The target was a DUF6673 domain-containing protein. Its binding site was a largely helical surface, with a hydrophobic center bordered by charged side chains and a loop.

Target sequence: MIINGVELEDLDIYDVEVAEKYEKVIENINKNQKFEGLKDSVVIRKLCEEIFNVFNELFGEGTDRKVFGDRVNLKICLEAFASLTDQINSQKEELENIVSKYSPNRAQRRAKK

Starting design, a 63-residue minibinder: DKEIEEIYKKLNKKNDKMLIIYLKIAVKLYEYSKSPKASKSMKKFLKEQVKKMLKKLKKQLSQ

In silico complex, binder last:
Amino acid sequence: MIINGVELEDLDIYDVEVAEKYEKVIENINKNQKFEGLKDSVVIRKLCEEIFNVFNELFGEGTDRKVFGDRVNLKICLEAFASLTDQINSQKEELENIVSKYSPNRAQRRAKK
Amino acid sequence: DKEIEEIYKKLNKKNDKMLIIYLKIAVKLYEYSKSPKASKSMKKFLKEQVKKMLKKLKKQLSQ
């Protein structure tokens, strides 16, 4: 998939390791919920860091550097995050369409550890 | 609020983990939109982004 002009590996949602990554991301987002009257620069940094952590958890450490470089920009982060969501949904729809069209005789993929 | 809770319940029922992550980030934007030290323009931007994100989630759920 392509995010912010950068090619990332597709995520196989039926892979157990990928499913575990999603679960870990969901658990980690609930941490650090402090609303201590943060000024604009801190708001930008913290929200971008949440999105960085999502990319790094799903695709591996250093992914935030590949996609965003040294730039901490809230609009770029939100746009990239929306694009990630769209492309994952598009891949799910594409797979479901192919499977229904060719009457699946096997829905498994090779196991990866 | 009520809208967020309804979306969350539907996402859990479908077990759509990527959309659950998307909702959780939208909640973070909403919470930061209440920051008293953030500028009015930042708060307005965050609230607009939350509305946009929730509309997207609703569209995905209406299939």

The binder faced this site with its second and third helices and the loop joining them. Each round applied mutations to the best design so far, always on the binder. All structures and binding effects described here were predicted by computation, not measured in a laboratory.

Round 1 made L19R+K56S. Binder L19, in helix 2, grazed target T85 and N89, while K56, in helix 3, formed a salt bridge with target D86. With both mutations applied, binding was predicted to stay about the same, and the starting design was kept. The arginine lay against target N89, near the like-charged K92, and the serine made no steady contact. The salt bridge therefore appeared dispensable in this setting.

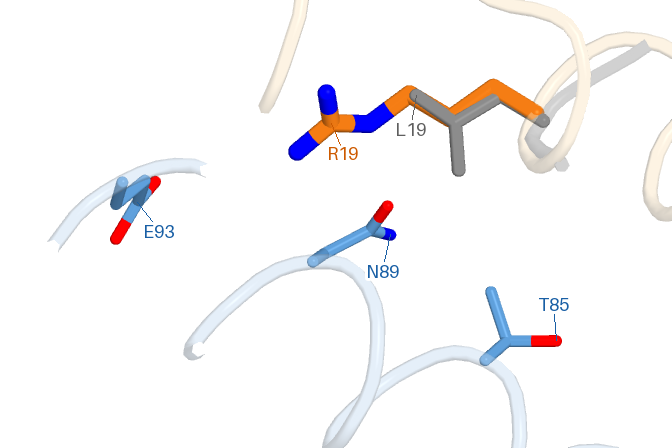
L19R, with the old side chain in gray, the new one in orange, and target T85, N89 and E93 in blue. In every panel, a dashed line is a polar contact in that particular model; a bond that most other predictions lack is treated as absent in the text.

Round 2 made D1S+M18I. Binder D1 had no lasting contact, whereas M18, in helix 2, sat among target Y22, F81, L84, T85 and I88. In the prediction, the pair seemed to help binding greatly, and it became the best design so far. The serine stayed off the interface, and the isoleucine met the same partners as methionine. A stiffer, branched side chain may suit this hydrophobic patch, although neither mutation was tested alone.

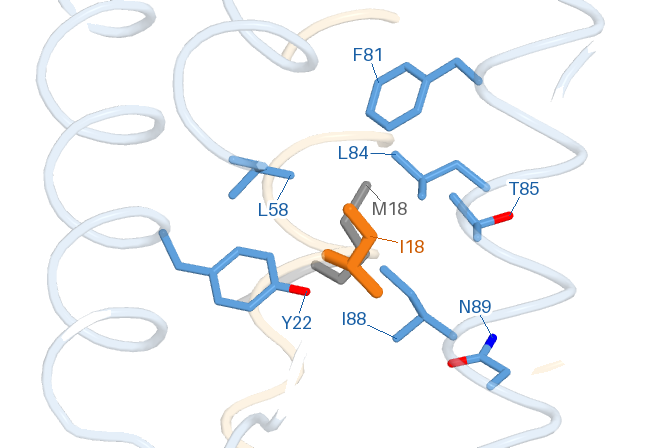
M18I among target Y22, F81, L84, T85 and I88.

Round 3 made K24L+Y32R, both in helix 2. Binder K24 touched target I26 and I29 and hydrogen-bonded to N30; binder Y32 rested against target F35, L38, V43, K46 and L47. The change was predicted to help binding and was carried forward alongside D1S+M18I. The leucine kept target I26 and I29. The arginine kept target F35 and V43, hydrogen-bonded to the backbone of F35 and L38, and formed a salt bridge with D40. Either the better hydrophobic match or the new polar anchoring could have contributed.

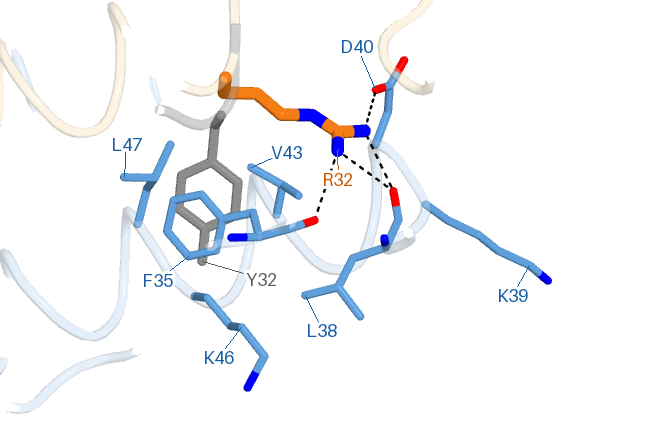
Y32R beside target F35, L38, D40 and V43.

Round 4 made L19M+M42L. Binder L19 now leaned on target T85, and M42, in helix 3, on target D40 and I44. Relative to the best design so far, the variant did essentially nothing to predicted binding and was set aside. Both replacements kept those partners, and the leucine added target V43, suggesting that these positions tolerated similar hydrophobic side chains.

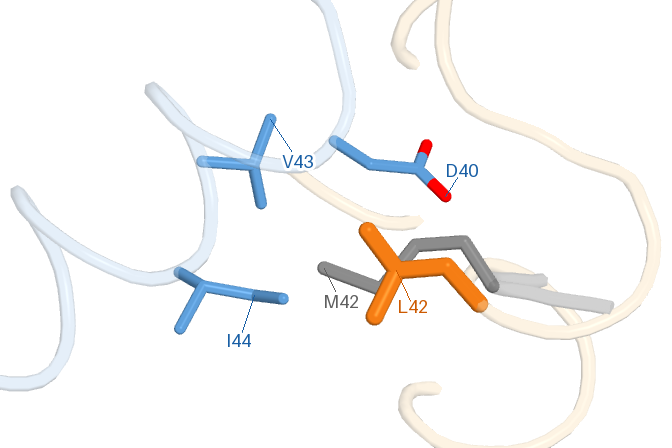
M42L with target D40, V43 and I44.

Round 5 made K17G+K37A. Binder K17, in helix 2, touched target Y22, and K37, in the connecting loop, touched target G37. With both lysines replaced, binding was expected to persist largely unchanged, and neither mutation was kept. The glycine only brushed target Y22 and I26, while alanine still reached G37. Neither long side chain seemed to contribute much.

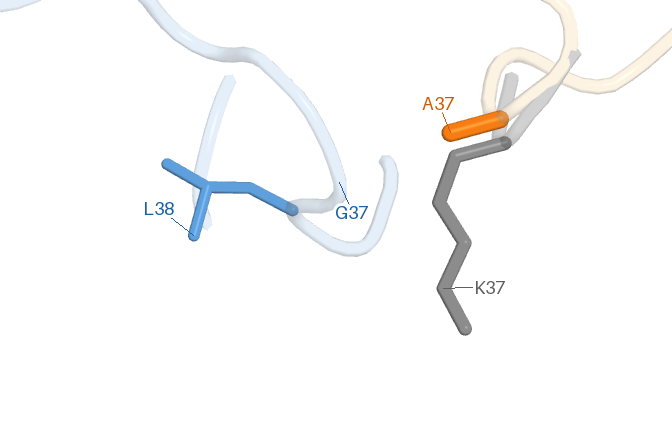
K37A next to target G37 and L38.

Round 6 made Y22E+S39H. Binder Y22, in helix 2, covered target F81, A82 and T85, and loop residue S39 hydrogen-bonded to target D40. As modelled, the pair seemed to hurt binding, and it was dropped. Histidine preserved the bonds to target D40, but glutamate lost A82, and binder I18 slipped away from target Y22 and F81. Replacing a ring with a charge beside the hydrophobic patch was a plausible cause.

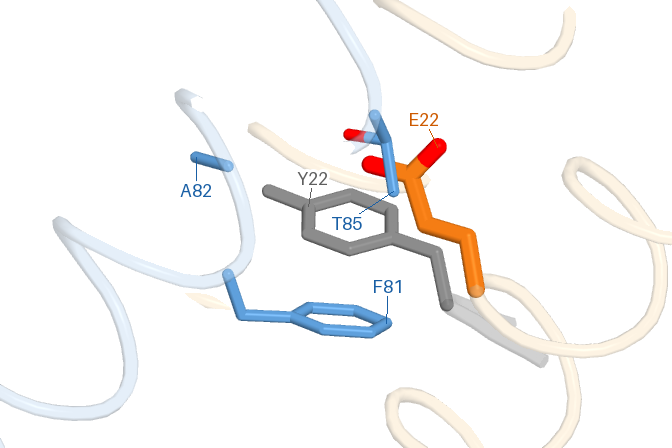
Y22E facing target F81, A82 and T85.

Round 7 made Y22Q+R32I, replacing the binder's ring over target F81, A82 and T85 and its arginine at the target loop and D40. The change hurt computed binding and was discarded. Glutamine gained a hydrogen bond to target N89 but lost A82, and binder I18 again lost its aromatic partners. The new isoleucine touched target F35, V43 and L47 without the arginine's polar bonds. Either loss might have mattered.

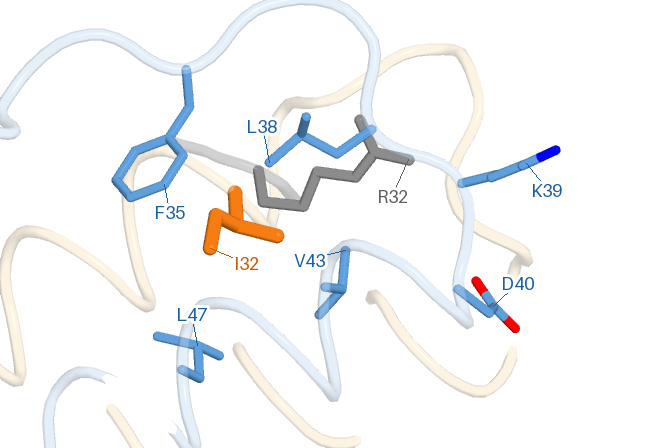
R32I with target F35, L38, D40, V43 and L47.

Round 8 made I25R+K37Q. Binder I25, midway along helix 2, touched target F81, and binder K37 touched target G37. What the variant did to predicted binding was reduce it sharply, so it was rejected. The binder adopted a different pose, with the arginine reaching target F35, L47, E50 and the backbone of N30, and the glutamine lacking a steady partner. The hydrophobic center probably could not accommodate a charge in the original arrangement.

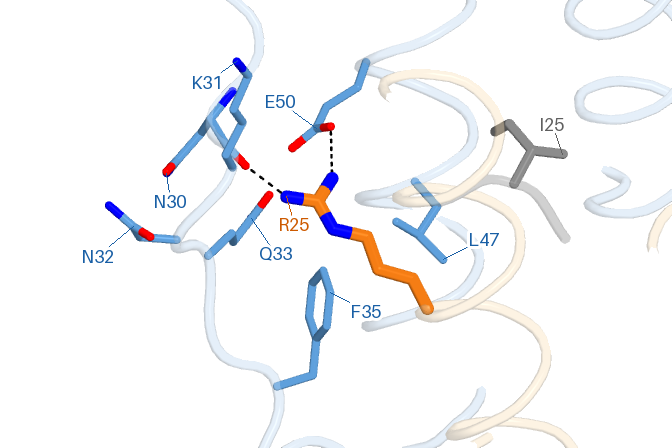
I25R near target N30, F35, L47 and E50, with the old binder laid onto the new pose.

Round 9 made I25L+Q63N. Binder I25 met target F81, and the terminal Q63 only skimmed target E93. With these mutations, binding was predicted to weaken, and they were not kept. Leucine reached target I51 and L78 as well as F81, while asparagine remained marginal. The contacts did not explain the decline, though a preference for isoleucine's shape was possible.

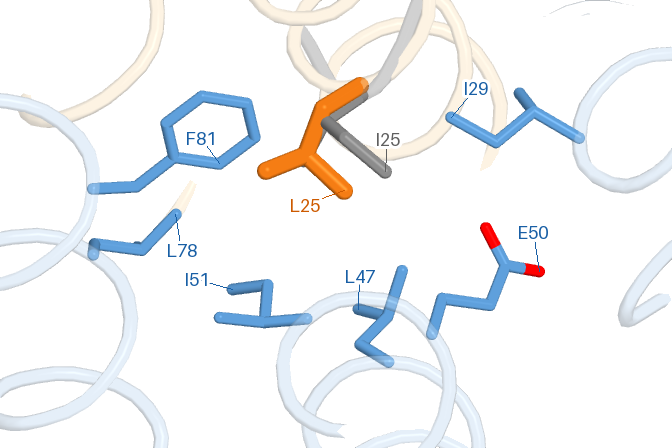
I25L among target I29, L47, I51, L78 and F81.

Round 10 made L19Q+S39R. Binder L19 touched target T85, and binder S39 held target D40 through backbone and side-chain hydrogen bonds. In the model, the pair seemed to hurt binding severely and was abandoned. The pose changed, bringing glutamine onto target F81 and A82 and leaving arginine without stable contact. Since position 19 had tolerated other residues, loss of the loop's hold on target D40 was the likelier cause.

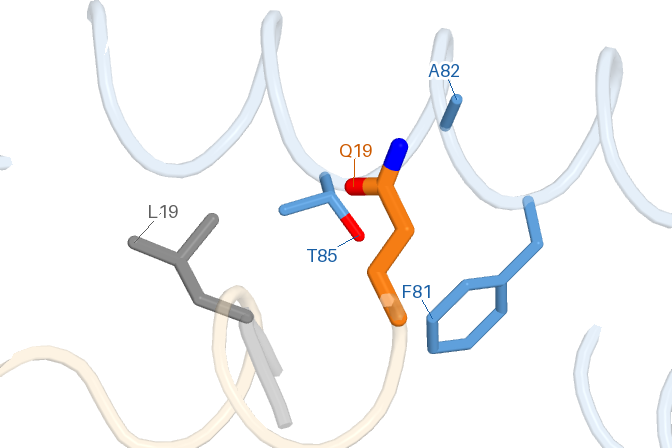
L19Q with target F81, A82 and T85, the old binder being laid onto the new pose.

Round 11 made K28R+Q63R. Binder K28, in helix 2, lay along target I29, F35 and L47, bonding to the I29 backbone and pairing with E50; binder Q63 grazed target E93. The change was about neutral for predicted binding and was not adopted. Binder R28 kept the salt bridge and bonded instead to the backbone of target Q33, while binder R63 paired with target E93. A salt bridge at a chain end may be too exposed and mobile to add much.

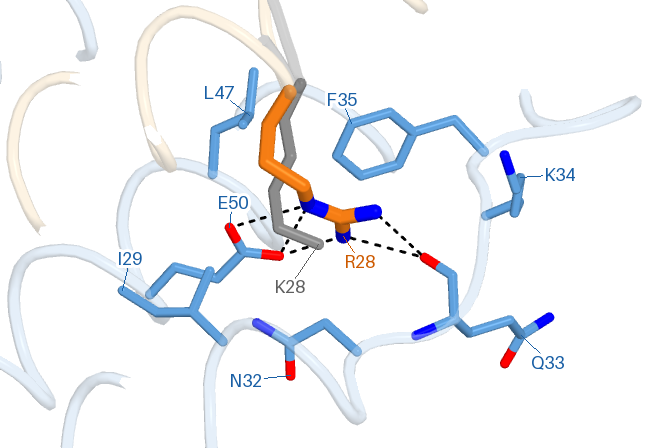
K28R with target I29, Q33, F35, L47 and E50.

Round 12 made M42L+K56E. Binder M42 touched target D40 and I44, while binder K56 touched target A82 and paired with D86. The variant's predicted effect was a large reduction in binding, and it was rejected. Leucine met target D40 and V43, and glutamate sat close to the negative D86. Because M42L and K56S had each appeared in neutral pairs, repulsion at this spot seemed a better explanation than the missing salt bridge.

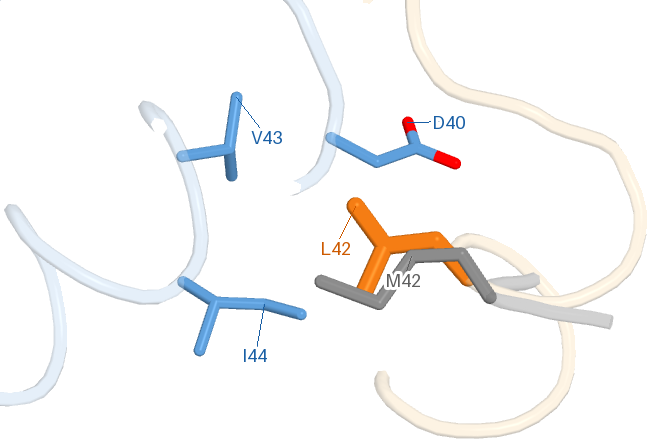
M42L alongside target D40, V43 and I44.

Round 13 made I18K+K56Q. Binder I18 occupied the patch formed by target Y22, F81, L84, T85 and I88, and binder K56 engaged target A82 and D86. With both replaced, binding was expected to weaken, and the pair was dropped. Glutamine hydrogen-bonded to target D86 and the A82 backbone. The new lysine lost target F81, L84 and T85 and approached the positive K92, which probably accounted for the decline.

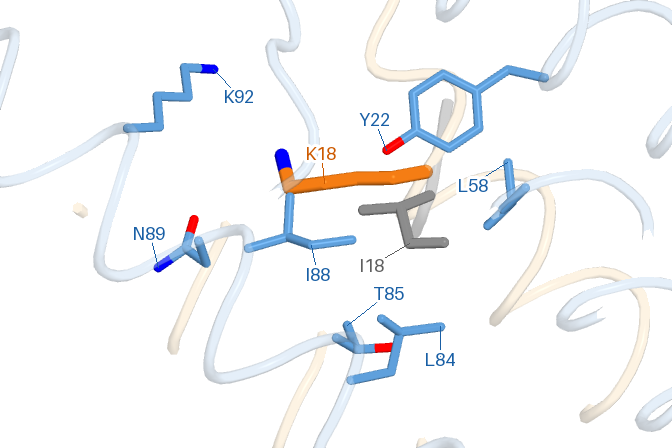
I18K amid target Y22, L84, T85, I88, N89 and K92.

Round 14 made K28H+A38N. Binder K28 linked target E50 to the I29 backbone and touched F35 and L47, while binder A38, in the loop, hardly reached target D40. By computation, the pair seemed to hurt binding badly and was discarded. Histidine touched target I29, N32 and E50 without the lysine's polar bonds. Asparagine made only glancing contacts, and binder R32 lost its bonds to target L38 and D40. Both the lost charge and a crowded loop could have been responsible.

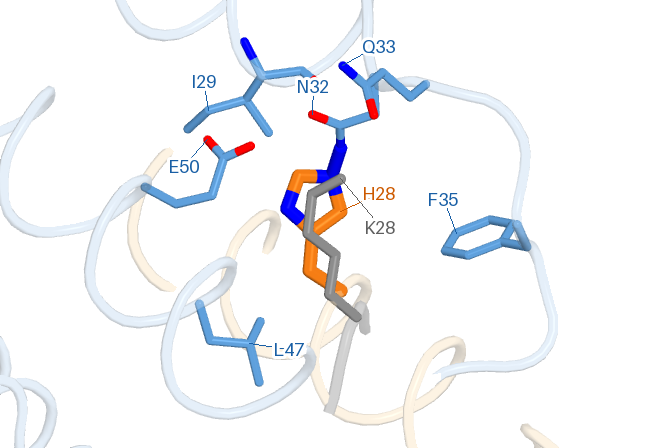
K28H beside target I29, N32, F35 and E50.

Round 15 made A38R+K56R. Binder A38 lay just within reach of target D40, and binder K56 contacted target A82 and D86. The change was predicted to hurt binding greatly and was not kept. The binder could not be placed reliably, so no new contacts could be read. As K56R conserved the charge, suspicion fell on added bulk at position 38, consistent with round 14 but unproven.

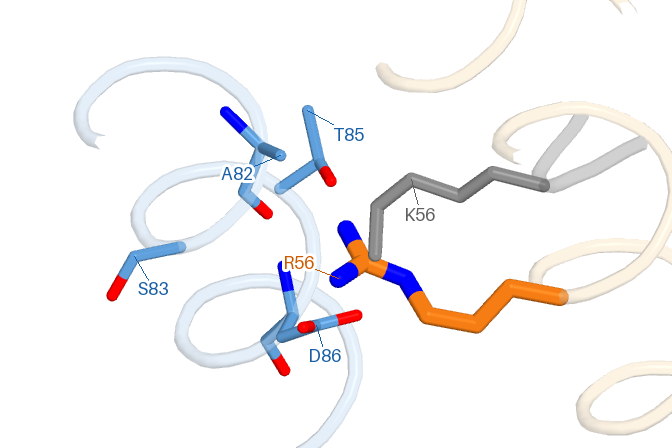
K56R near target A82, T85 and D86, with the variant laid onto the earlier design's pose.

Round 16 made K37L+F45Q. Binder K37 touched target G37, and F45, in helix 3, rested on target L74 and K75. What this variant did to modelled binding was lower it steeply, and it was rejected. Leucine touched target E36 and G37, but glutamine held no steady contact. Given the earlier tolerance of K37A, losing the phenylalanine's hydrophobic surface was the more probable cause.

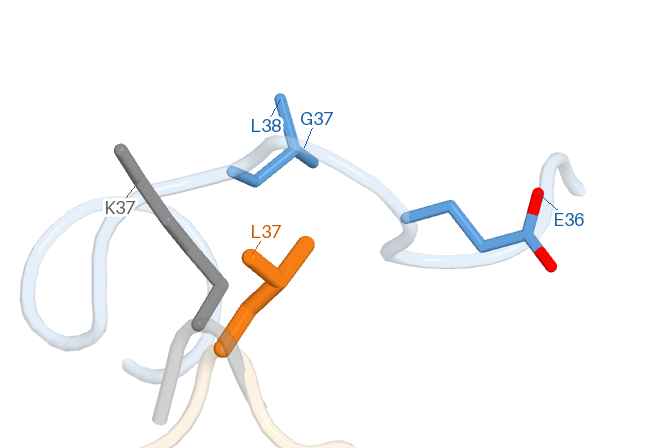
K37L with target E36, G37 and L38.

Round 17 made Y22F+Q60E. Binder Y22 covered target F81, A82 and T85, and Q60, in helix 3, hydrogen-bonded to target D86. With these mutations, binding was predicted to hold about steady, and the best design so far stood. Phenylalanine kept the tyrosine's partners, suggesting that the ring mattered more than the hydroxyl. Glutamate lay near the like-charged target D86 but gained a possibly compensating hydrogen bond to N89.

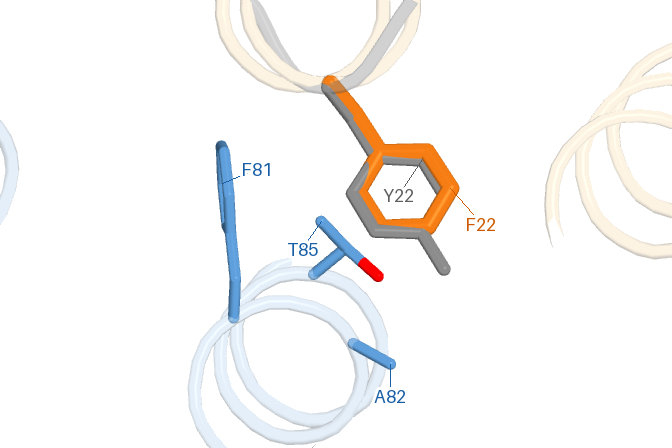
Y22F against target F81, A82 and T85.

Round 18 made L29M+Q60E. Binder L29, in helix 2, touched target L47 and L78, and binder Q60 bonded to target D86. The change was roughly neutral for predicted binding and was not adopted. Methionine kept the leucine's partners, and glutamate again bonded to target N89 while close to D86. An acid thus seemed easier to accommodate at binder position 60 than at 56.

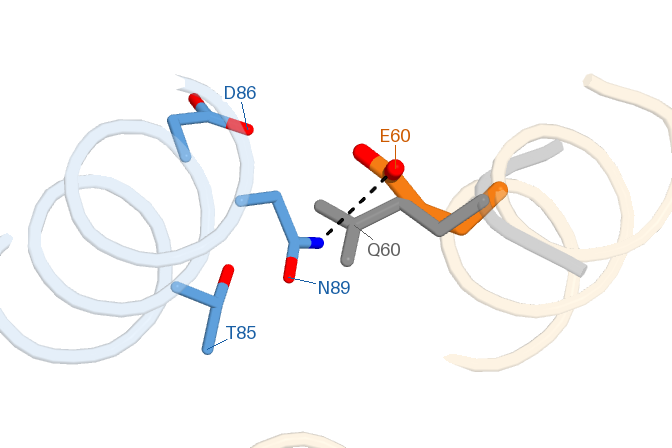
Q60E with target T85, D86 and N89.

The best design overall was the one from round 3, carrying D1S+M18I+K24L+Y32R. It was predicted to bind far better than the starting design, with a confidently modelled interface.

Final sequence: SKEIEEIYKKLNKKNDKILIIYLLIAVKLYERSKSPKASKSMKKFLKEQVKKMLKKLKKQLSQ

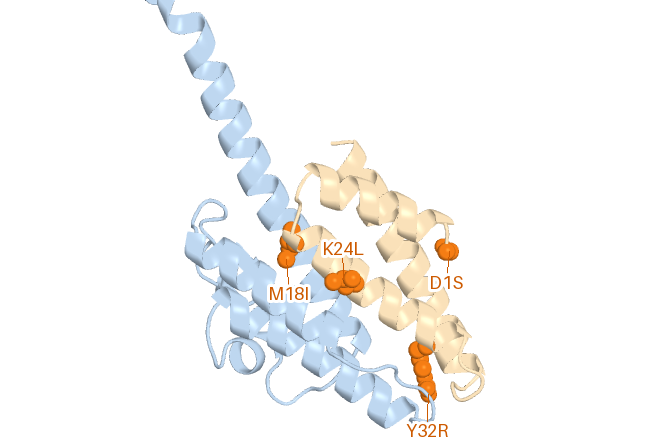
The whole final complex, with the target in pale blue, the binder in pale orange, and side chains that differ from the start as orange spheres.

For this target, the predictions favored a hydrophobic binder face with polar anchors at its edge, although paired mutations left each residue's share an inference. Along helix 2, they favored isoleucine at 18 and 25 and an aromatic ring at 22, all gathered around target F81 with the untested binder I21. Leucine at 24, leucine or methionine at 29 and 42, and phenylalanine at 45 extended that face. The favored anchors were lysine or arginine at 28 for target E50, arginine at 32 for the target loop backbone and D40, and serine at 39, also for target D40, with a small alanine beside it at 38.

The predictions argued against charge at binder positions 18 and 25, polar replacements for the rings at 22 and 45, histidine at 28, bulk at 38, arginine at 39, and an acid at 56 facing target D86. Binder positions 17, 60 and 63 appeared more forgiving, as did 19 and 37 in some pairings. Added contacts alone did not reliably improve predicted binding, which fared best when the hydrophobic center and its polar anchors were preserved together.